# Tuning a minibinder against DNA-deoxyinosine glycosylase

The target is a DNA-deoxyinosine glycosylase from Pseudomonadota bacteria, possibly just one domain of it.

Target sequence: MTRLHGLPPIENPEACALVLGSMPGGASLRAARYYAHPQNLFWTFMGDLVGASPVLPYDVRVQHLRDAGIALWDVIGACEREGSLDSAIRGAVANDFATFFATHTKLRAVLFNGATAETTFRRQLPDTIVPADVALVRLPSTSPANRSIPTETKRLAWRDALAAAGVRVRPLPPV

The starting binder, 65 residues long: DEEEELKYKLIEAIQNFALRNPDKNSDLVLYSDLFLEGMSAAELRRLFEKLKRRAAARKAGSSSQ

Modelled complex:
């Protein structure tokens, strides 16, 4: 039986966009860093879009997210799992989104990193927890397991959603 | 590397299947990268077959009631 805890949020009270996964992957939990799997596209996209390049130290990348108005968290804050196939999740607990939304009043959008994150959020939390003026947007997952959508299509969807939320995105590189 | 690619294909297939075939007594967190990435391709195949059987049984059980 293993109790798992998610990562603390990356946040700035002025954040305009909140990015949510369902729960951190194994590489991220082992490293105590968001999206630490080397094949995850998240930091590639954040590098392209807001200067949080994967070649920079993690703390520097995090500061670029904060400066851009991007908060980062997951839906599930804690759970218990037995380490065998087909184990039930016990004690899955969502993070305290009521407090988060109350303390981040500049938020314009919640951006779900993949369908599992959005579906988990909607099952775990009441419909009314999200302020009425905050958009809910599902984005294609940055996970290495998501192979069905071309990388450039994903990058454009992430760019458009961040820009719509008020994030100043970098100009596209020349062709 | 063929083996790693097969694992990622299986993980994606499992996640998509679970999303398309909801089970109100099952938490989607079970099918997150966290839980699936530590499994072998053989274990992932067995999980996928089990999920398919469970979904078929739910539909058959619902139809009979």
């Amino acid at each position: 039986m293993t109790r798992l805890h998610g990562l603390p949020p990356i946040e700035n009270p002025e954040a305009c966009a909140l990015v949510l996964g369902s729960m951190p992957g194994g590489a991220s939990l082992r490293a105590a860093r968001y999206y630490a799997h080397p094949q995850n596209l998240f930091w590639t996209f954040m590098g392209d879009l807001v200067g949080a390049s994967p070649v920079l130290p993690y703390d520097v990348r995090v500061q670029h997210l904060r400066d851009a108005g991007i908060a980062l968290w997951d839906v599930i804050g804690a759970c218990e799992r037995e380490g065998s196939l087909d184990s039930a999740i016990r004690g899955a607990v969502a993070n305290d989104f009521a407090t988060f939304f109350a303390t981040h009043t500049k938020l314009r959008a919640v951006l779900f990193n993949g369908a599992t994150a959005e579906t988990t959020f909607r099952r775990q939390l009441p419909d009314t927890i999200v302020p009425a003026d905050v958009a809910l947007v599902r984005l294609p997952s940055t996970s290495p397991a998501n192979r069905s959508i071309p990388t450039e299509t994903k990058r454009l969807a992430w760019r458009d959603a961040l820009a719509a939320a008020g994030v100043r995105v970098r100009p596209l590189p020349p062709v | 590397d063929e083996e790693e690619e097969l694992k990622y294909k299986l993980i994606e297939a499992i996640q998509n299947f679970a999303l398309r075939n909801p089970d109100k007594n099952s938490d989607l967190v079970l099918y997150s990268d966290l839980f699936l990435e530590g499994m072998s391709a053989a274990e992932l195949r067995r999980l996928f077959e089990k999920l398919k059987r469970r979904a078929a049984a739910r539909k058959a059980g619902s139809s009979s009631q």

The site is made largely of target loops. Binder helix 1 lies along the target's Ser143–Ser148 loop, the following loop meets Ile76 and Ile89, helix 2 reaches Met23–Gly26, and helix 3 sits by Leu85 and Asp86.

All structures and effects on binding here are computational judgements from a model, not measurements. Each candidate applies one or more swaps to the running best, initially the starting design.

## 1. S32D and L34E

Is the S32D/L34E candidate predicted to hold the target more tightly?

Seemingly not; its modelled grip stays similar. In the binder's loop, Asp32 rests against target Ser22, which serine only grazes. In helix 2, Glu34 keeps leucine's contact with target Gly25 but trades Met23 and Leu29 for Tyr35. The added acids bring no salt bridge, and neither is kept.

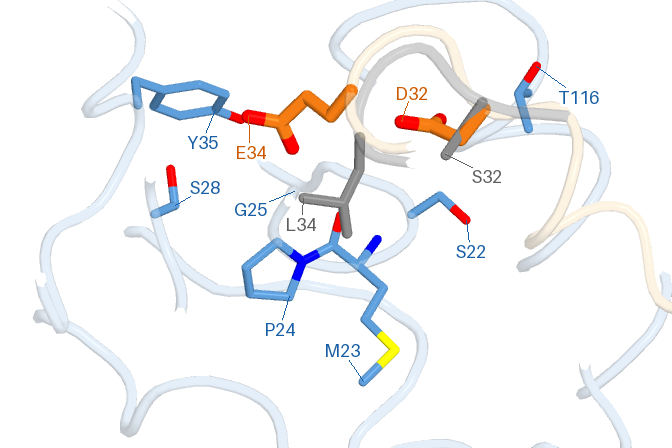
S32D and L34E near target Ser22, Gly25 and Tyr35, with the old binder overlaid on the new pose, old side chains gray, new ones orange and target residues blue. Here and below, any dashes link polar atoms that lie close in one sampled model; some don't hold up in repeat predictions, and the text doesn't count them.

## 2. R46N and R54Q

With R46N and R54Q, does predicted binding match, exceed or fall short of the running best?

It roughly matches it. Both swaps remove positive charge from helix 3. Arg46 only brushes target Leu85, Arg54 has no lasting partner, and neither replacement finds one. There seems little to lose here, and the starting design stays.

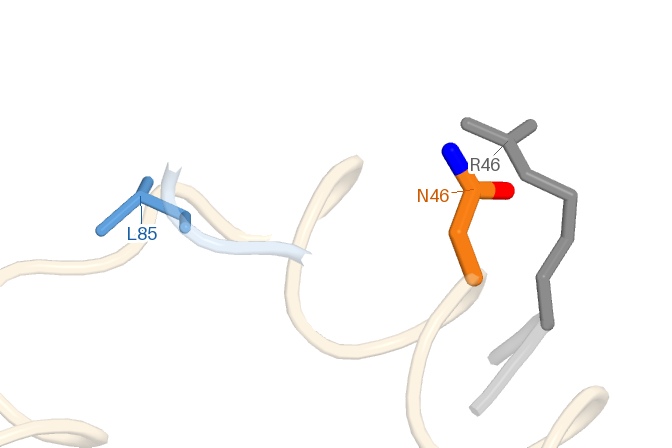
R46N beside target Leu85.

## 3. E5I and R46Q

Weaker or stronger in the model: the binder with E5I and R46Q?

Neither. Isoleucine in helix 1 cannot form Glu5's salt bridge with target Arg147, and Gln46 gives up the faint touch on Leu85. That bridge appears dispensable, perhaps because water competes well for surface charges. Neither swap is carried forward.

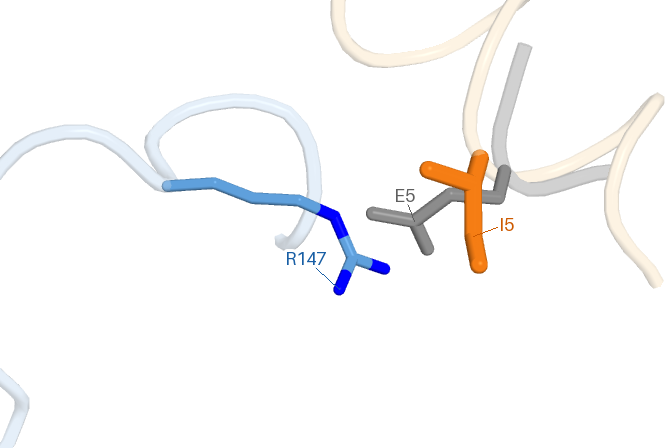
E5I beside target Arg147.

## 4. D27N

After D27N, does predicted binding go down?

No, it stays about level. The binder's loop residue Asp27 skims target Ile89, Ala92 and Gln124. Asparagine, similar in shape but neutral, settles against Ile89. This closer contact brings no evident benefit, so the running best stands.

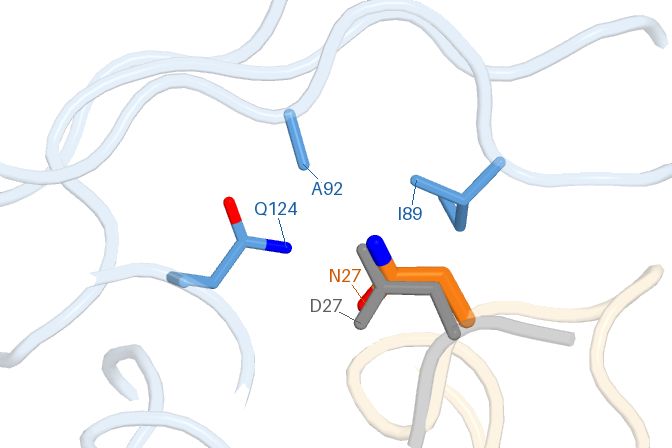
D27N among target Ile89, Ala92 and Gln124.

## 5. L30G and L34F

How would you characterise the computed outcome of L30G with L34F?

Predicted binding is essentially unchanged. Glycine gives up the loop leucine's packing against target Ala88 and Ile89. The larger Phe34 loses target Met23, keeps Gly25 and Leu29, and adds Leu4, Pro24 and Gly26. A loss and a gain may cancel, or both may be minor. Neither swap is kept.

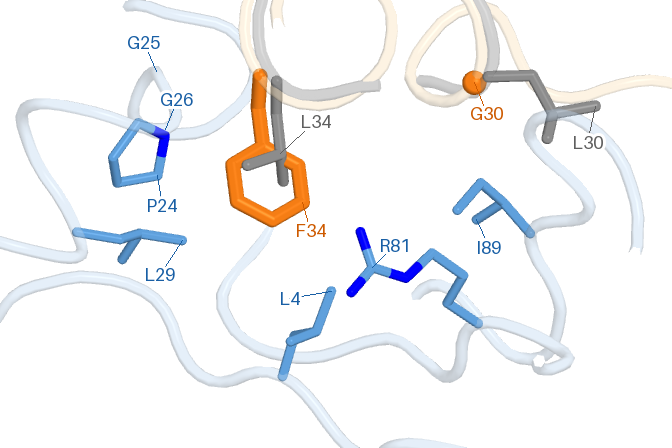
L30G and L34F with target Leu4, Pro24, Gly25, Gly26, Leu29 and Ile89.

## 6. E37I

Does the model give the E37I candidate a tighter hold?

Seemingly not; the predicted hold is much the same. Glu37, in helix 2, hydrogen-bonds to the backbone of target Gly26. Isoleucine cannot, and instead leans on target His37 and Pro144. This looks like an even exchange of polar for nonpolar contact, and Glu37 stays.

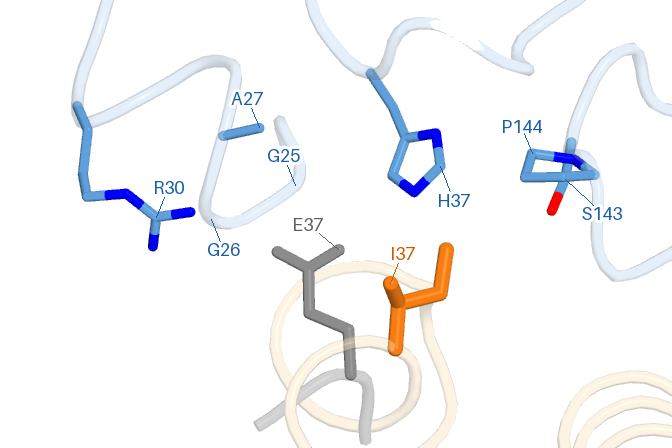
E37I near target Gly26, His37 and Pro144.

## 7. L34E

Does L34E alone retain, exceed or fall short of the running best's predicted binding?

It retains it. Glu34 stays against target Gly25, loses Met23 and Leu29, and hydrogen-bonds to Ser28. The position is presumably open enough to water to tolerate a charge, with the new bond perhaps offsetting lost packing. Leucine remains.

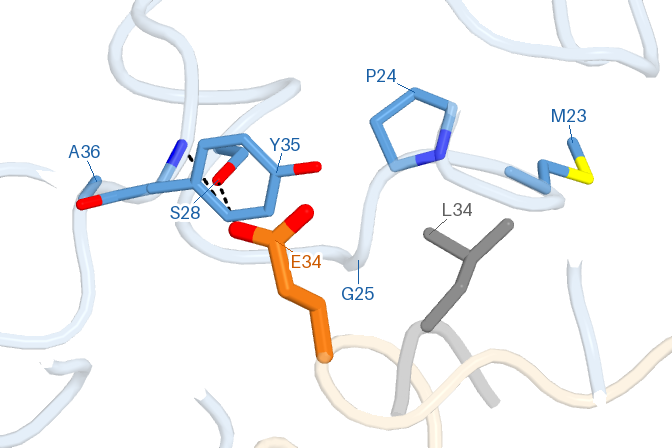
L34E near target Met23, Gly25 and Ser28, with the old binder overlaid on the new pose.

## 8. Y8W

Is the binder with Y8W predicted to be weaker or stronger?

Stronger. Tyr8, in helix 1, hydrogen-bonds to target His37 and lies against Pro144, Ala145 and Arg147. Tryptophan keeps that packing, extends it to His37 and moves the hydrogen bond to Gln39. Its broader ring probably covers this loop surface better while still offering a hydrogen-bond donor. Y8W enters the running best.

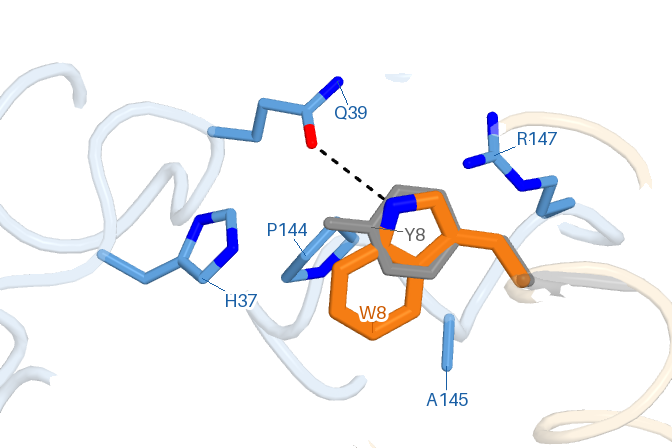
Y8W with target His37, Gln39, Pro144, Ala145 and Arg147.

## 9. D27N and G38E

Do D27N and G38E together lower predicted binding?

No, it goes up instead. Asn27 merely grazes target Ala92 and Gln124. Glu38 lightly touches target Gly26 and Arg30, where glycine had no regular partner. These slim contacts do not explain the gain.

Glutamate may steady helix 2, since it favors helices more than glycine does. D27N made little difference earlier, which points toward G38E, but that swap is not tested alone. Both are carried forward.

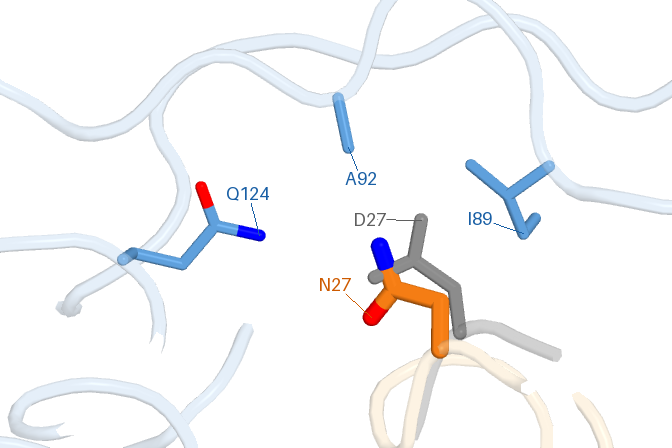
D27N near target Ile89, Ala92 and Gln124.

## 10. L19V, S32F and D33E

What is the computed effect of combining L19V, S32F and D33E?

Predicted binding is greatly improved. Where Ser32 only skims target Ser22, Phe32 nestles among Ser22, Met23, Ile76, Thr116 and Thr120. The shorter Val19, in helix 1, keeps target Ala115 but loses Thr119 in this model. Glu33, in helix 2, preserves aspartate's hydrogen bond to target Ser143.

An aromatic ring filling a partly nonpolar pocket is the most conspicuous change, though this candidate cannot divide the credit. All three swaps join the running best.

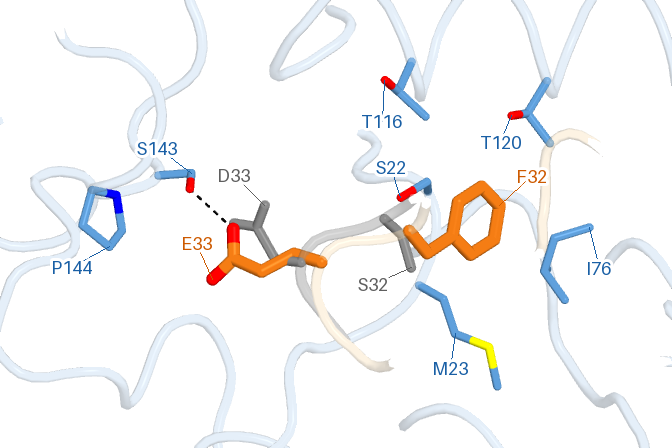
S32F and D33E with target Ser22, Met23, Ile76, Thr116, Thr120 and Ser143.

## 11. V29M and F35E

Is the V29M/F35E candidate expected to grip more tightly?

Seemingly not; its predicted grip loosens sharply, and the binder shifts on the target. In the loop, Met29 meets target Arg123 instead of valine's partner, Ile89. In helix 2, Phe35 lies against target Leu4, Cys79, Arg81 and Ile89. Glu35 forms a salt bridge with Arg81 but loses Leu4 and Cys79.

A charge is probably a poor substitute for a ring on this largely nonpolar patch, although the longer Met29 may share the blame. Both swaps are dropped.

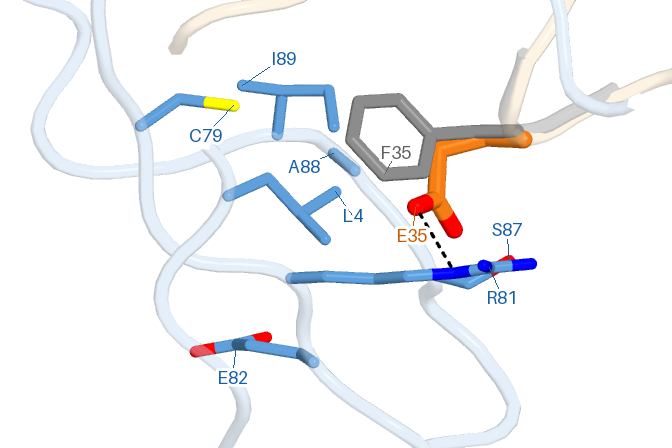
F35E near target Leu4, Cys79, Arg81 and Ile89.

## 12. L30G and F32P

With L30G and F32P, is the running best's predicted binding retained, exceeded or missed?

It is missed by a wide margin. Pro32 leaves phenylalanine's pocket and meets only target Ile89, while Gly30 loses leucine's packing against Asp86 and Ile89. Proline's rigidity and glycine's flexibility may also reshape the loop, since binder Leu28 and Val29 pick up new partners.

L30G was tolerated in candidate 5, making F32P the likelier cause, though the background differs. Neither is kept.

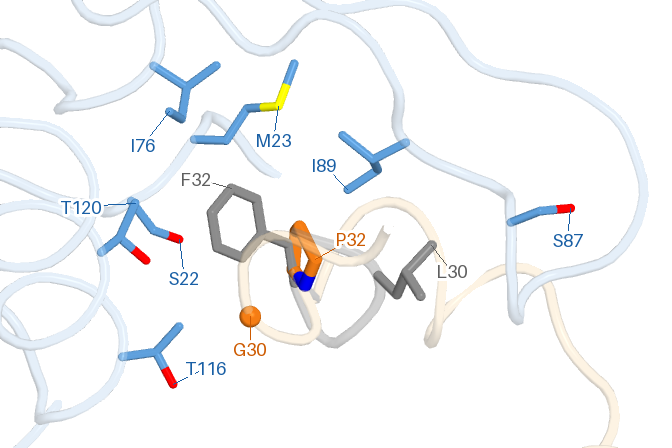
L30G and F32P with target Ser22, Met23, Ile76, Ile89, Thr116 and Thr120.

## 13. L34I

Weaker or stronger, by prediction: the binder with L34I?

Stronger. Isoleucine keeps leucine's contacts with target Gly25 and Leu29 and adds Leu4 and Gly26. Binder Leu28 also comes to rest against target Thr116.

The two side chains are equal in size, so branching nearer the backbone may simply fit better. Extra contact alone is an incomplete explanation: in earlier backgrounds, Phe34 (with L30G) reached these residues without gain, and Glu34 was tolerated. L34I is carried forward.

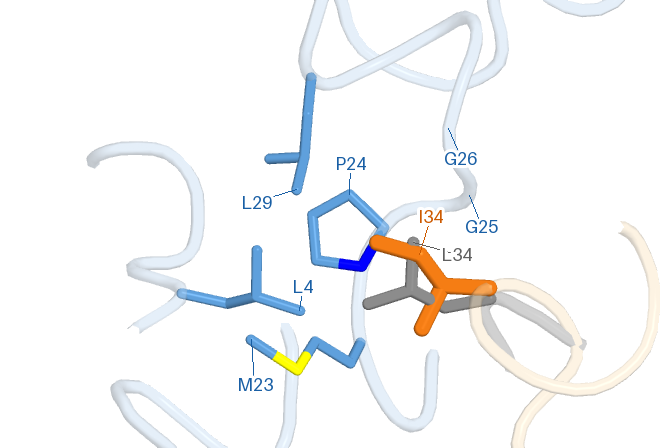
L34I against target Leu4, Gly25, Gly26 and Leu29.

## 14. K9A

Does K9A bring predicted binding down?

No, it stays roughly level. Lys9, in helix 1, only brushes target Arg147, as does alanine. Removing a positive charge near an arginine could relieve repulsion, but this position seems too peripheral for that to matter. The running best keeps lysine.

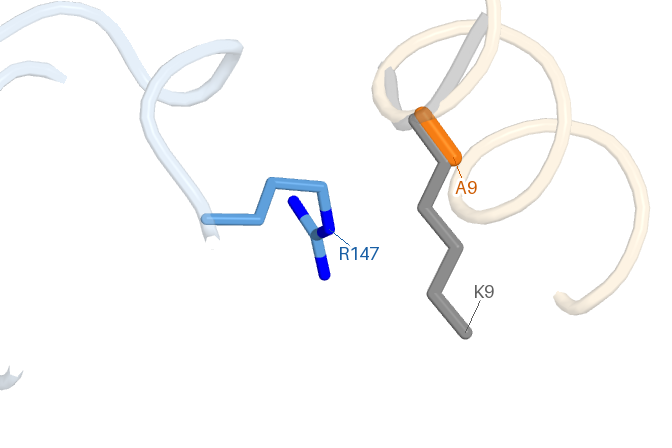
K9A beside target Arg147.

## 15. F32M

How does the model characterise binding after F32M?

Predicted binding is impaired. Methionine still reaches target Ser22 and Met23 but loses Ile76, Thr116 and Thr120. Binder Val19 and Leu28 also slip from target Thr119 and Thr116, respectively.

This lone swap shows that Phe32 itself contributes in the model. A flexible hydrophobic chain apparently fills the pocket less well than a broad, rigid ring. Phenylalanine stays.

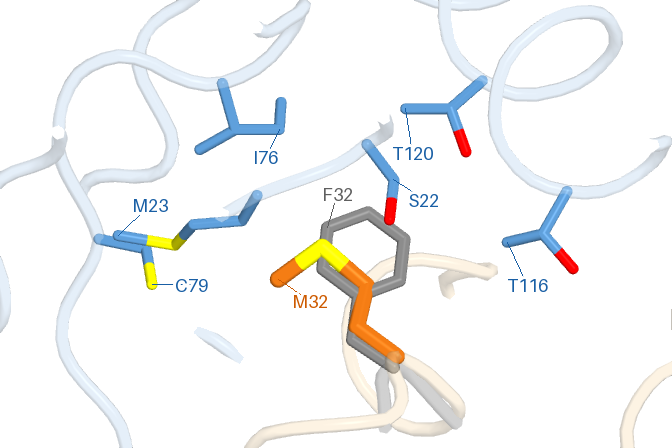
F32M among target Ser22, Met23, Ile76, Thr116 and Thr120.

## 16. E4Q and R54K

Do E4Q and R54K tighten the predicted hold?

Seemingly not; it remains similar. Gln4, in helix 1, loses glutamate's glancing contact with target Gln39. Arg54 forms a salt bridge with target Asp86 in the running best, and the shorter lysine does not sustain it. Like the Glu5 bridge, this one appears expendable. Neither swap is adopted.

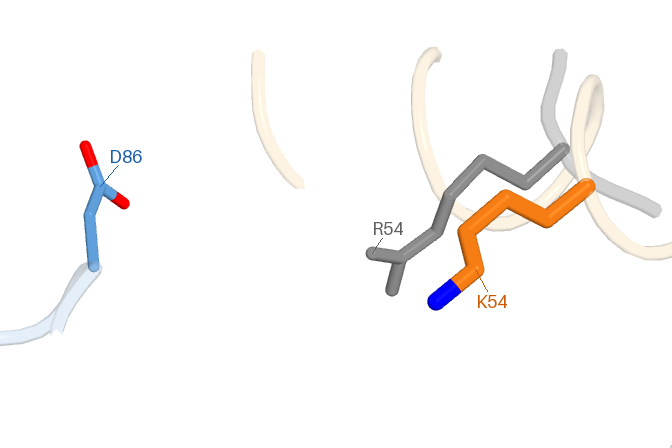
R54K beside target Asp86.

## 17. E38P

Does E38P retain, exceed or fall short of the running best's predicted binding?

It falls far short, and the model cannot place the binder reliably. In the running best, Glu38 forms a salt bridge with target Arg81, which proline cannot do. Yet earlier designs docked with glycine here, so the missing bridge is unlikely to be the whole reason. Proline lacks a backbone NH and probably distorts helix 2. The swap is discarded.

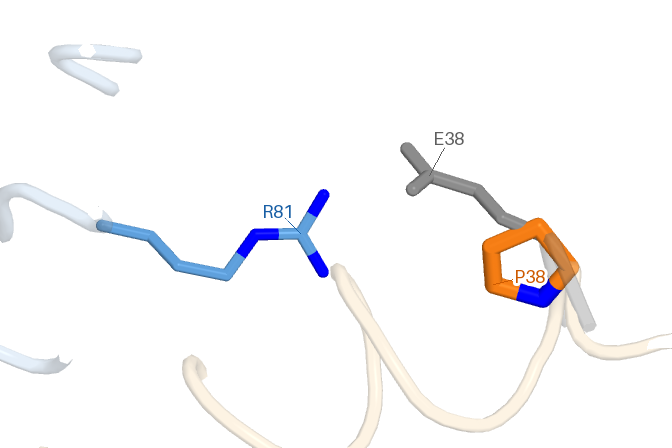
E38P near target Arg81, with the variant overlaid on the earlier design's pose.

## The resulting design

The overall best is candidate 13, carrying Y8W, L19V, D27N, S32F, D33E, L34I and G38E. Its interface is modelled with confidence, and its predicted binding is far better than the starting design's.

Final sequence: DEEEELKWKLIEAIQNFAVRNPDKNSNLVLYFEIFLEEMSAAELRRLFEKLKRRAAARKAGSSSQ

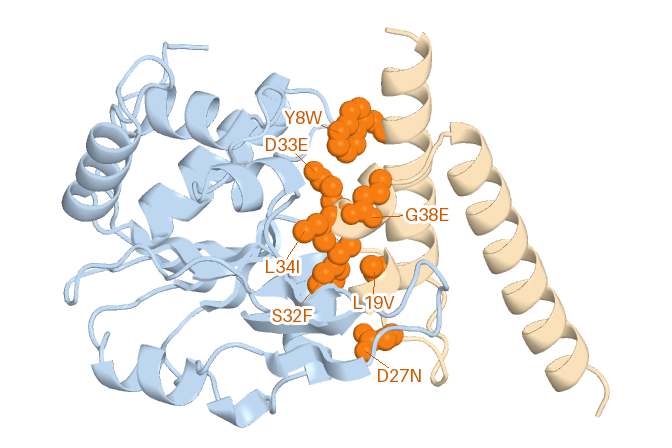
The final complex, with the target pale blue, the binder pale orange and side chains that differ from the start as orange spheres.

## What this target wants from a binder

The predictions favor well-fitted aromatic and hydrophobic side chains. The clearest cases are tryptophan at binder position 8, across target His37, Pro144, Ala145 and Arg147; phenylalanine at 32, in the pocket by Met23, Ile76 and Thr116; and isoleucine at 34, over Gly25, Gly26 and Leu29. Binder Val29 and Phe35, around target Cys79, also look worth preserving, though they were only changed together.

Polar support comes from binder glutamates: Glu12 with target Arg147's backbone and Ser148, Glu33 with Ser143, and Glu38 with Arg81. Their separate contributions are untested. Binder positions 4, 5, 9, 37, 46 and 54 tolerate the swaps tried, even when a salt bridge or hydrogen bond disappears.

The predictions disfavor proline at 38, methionine in place of Phe32, and the pairs L30G/F32P and V29M/F35E. Above all, they favor keeping the central loop and helix 2 in shape, with their aromatic rings seated on the target.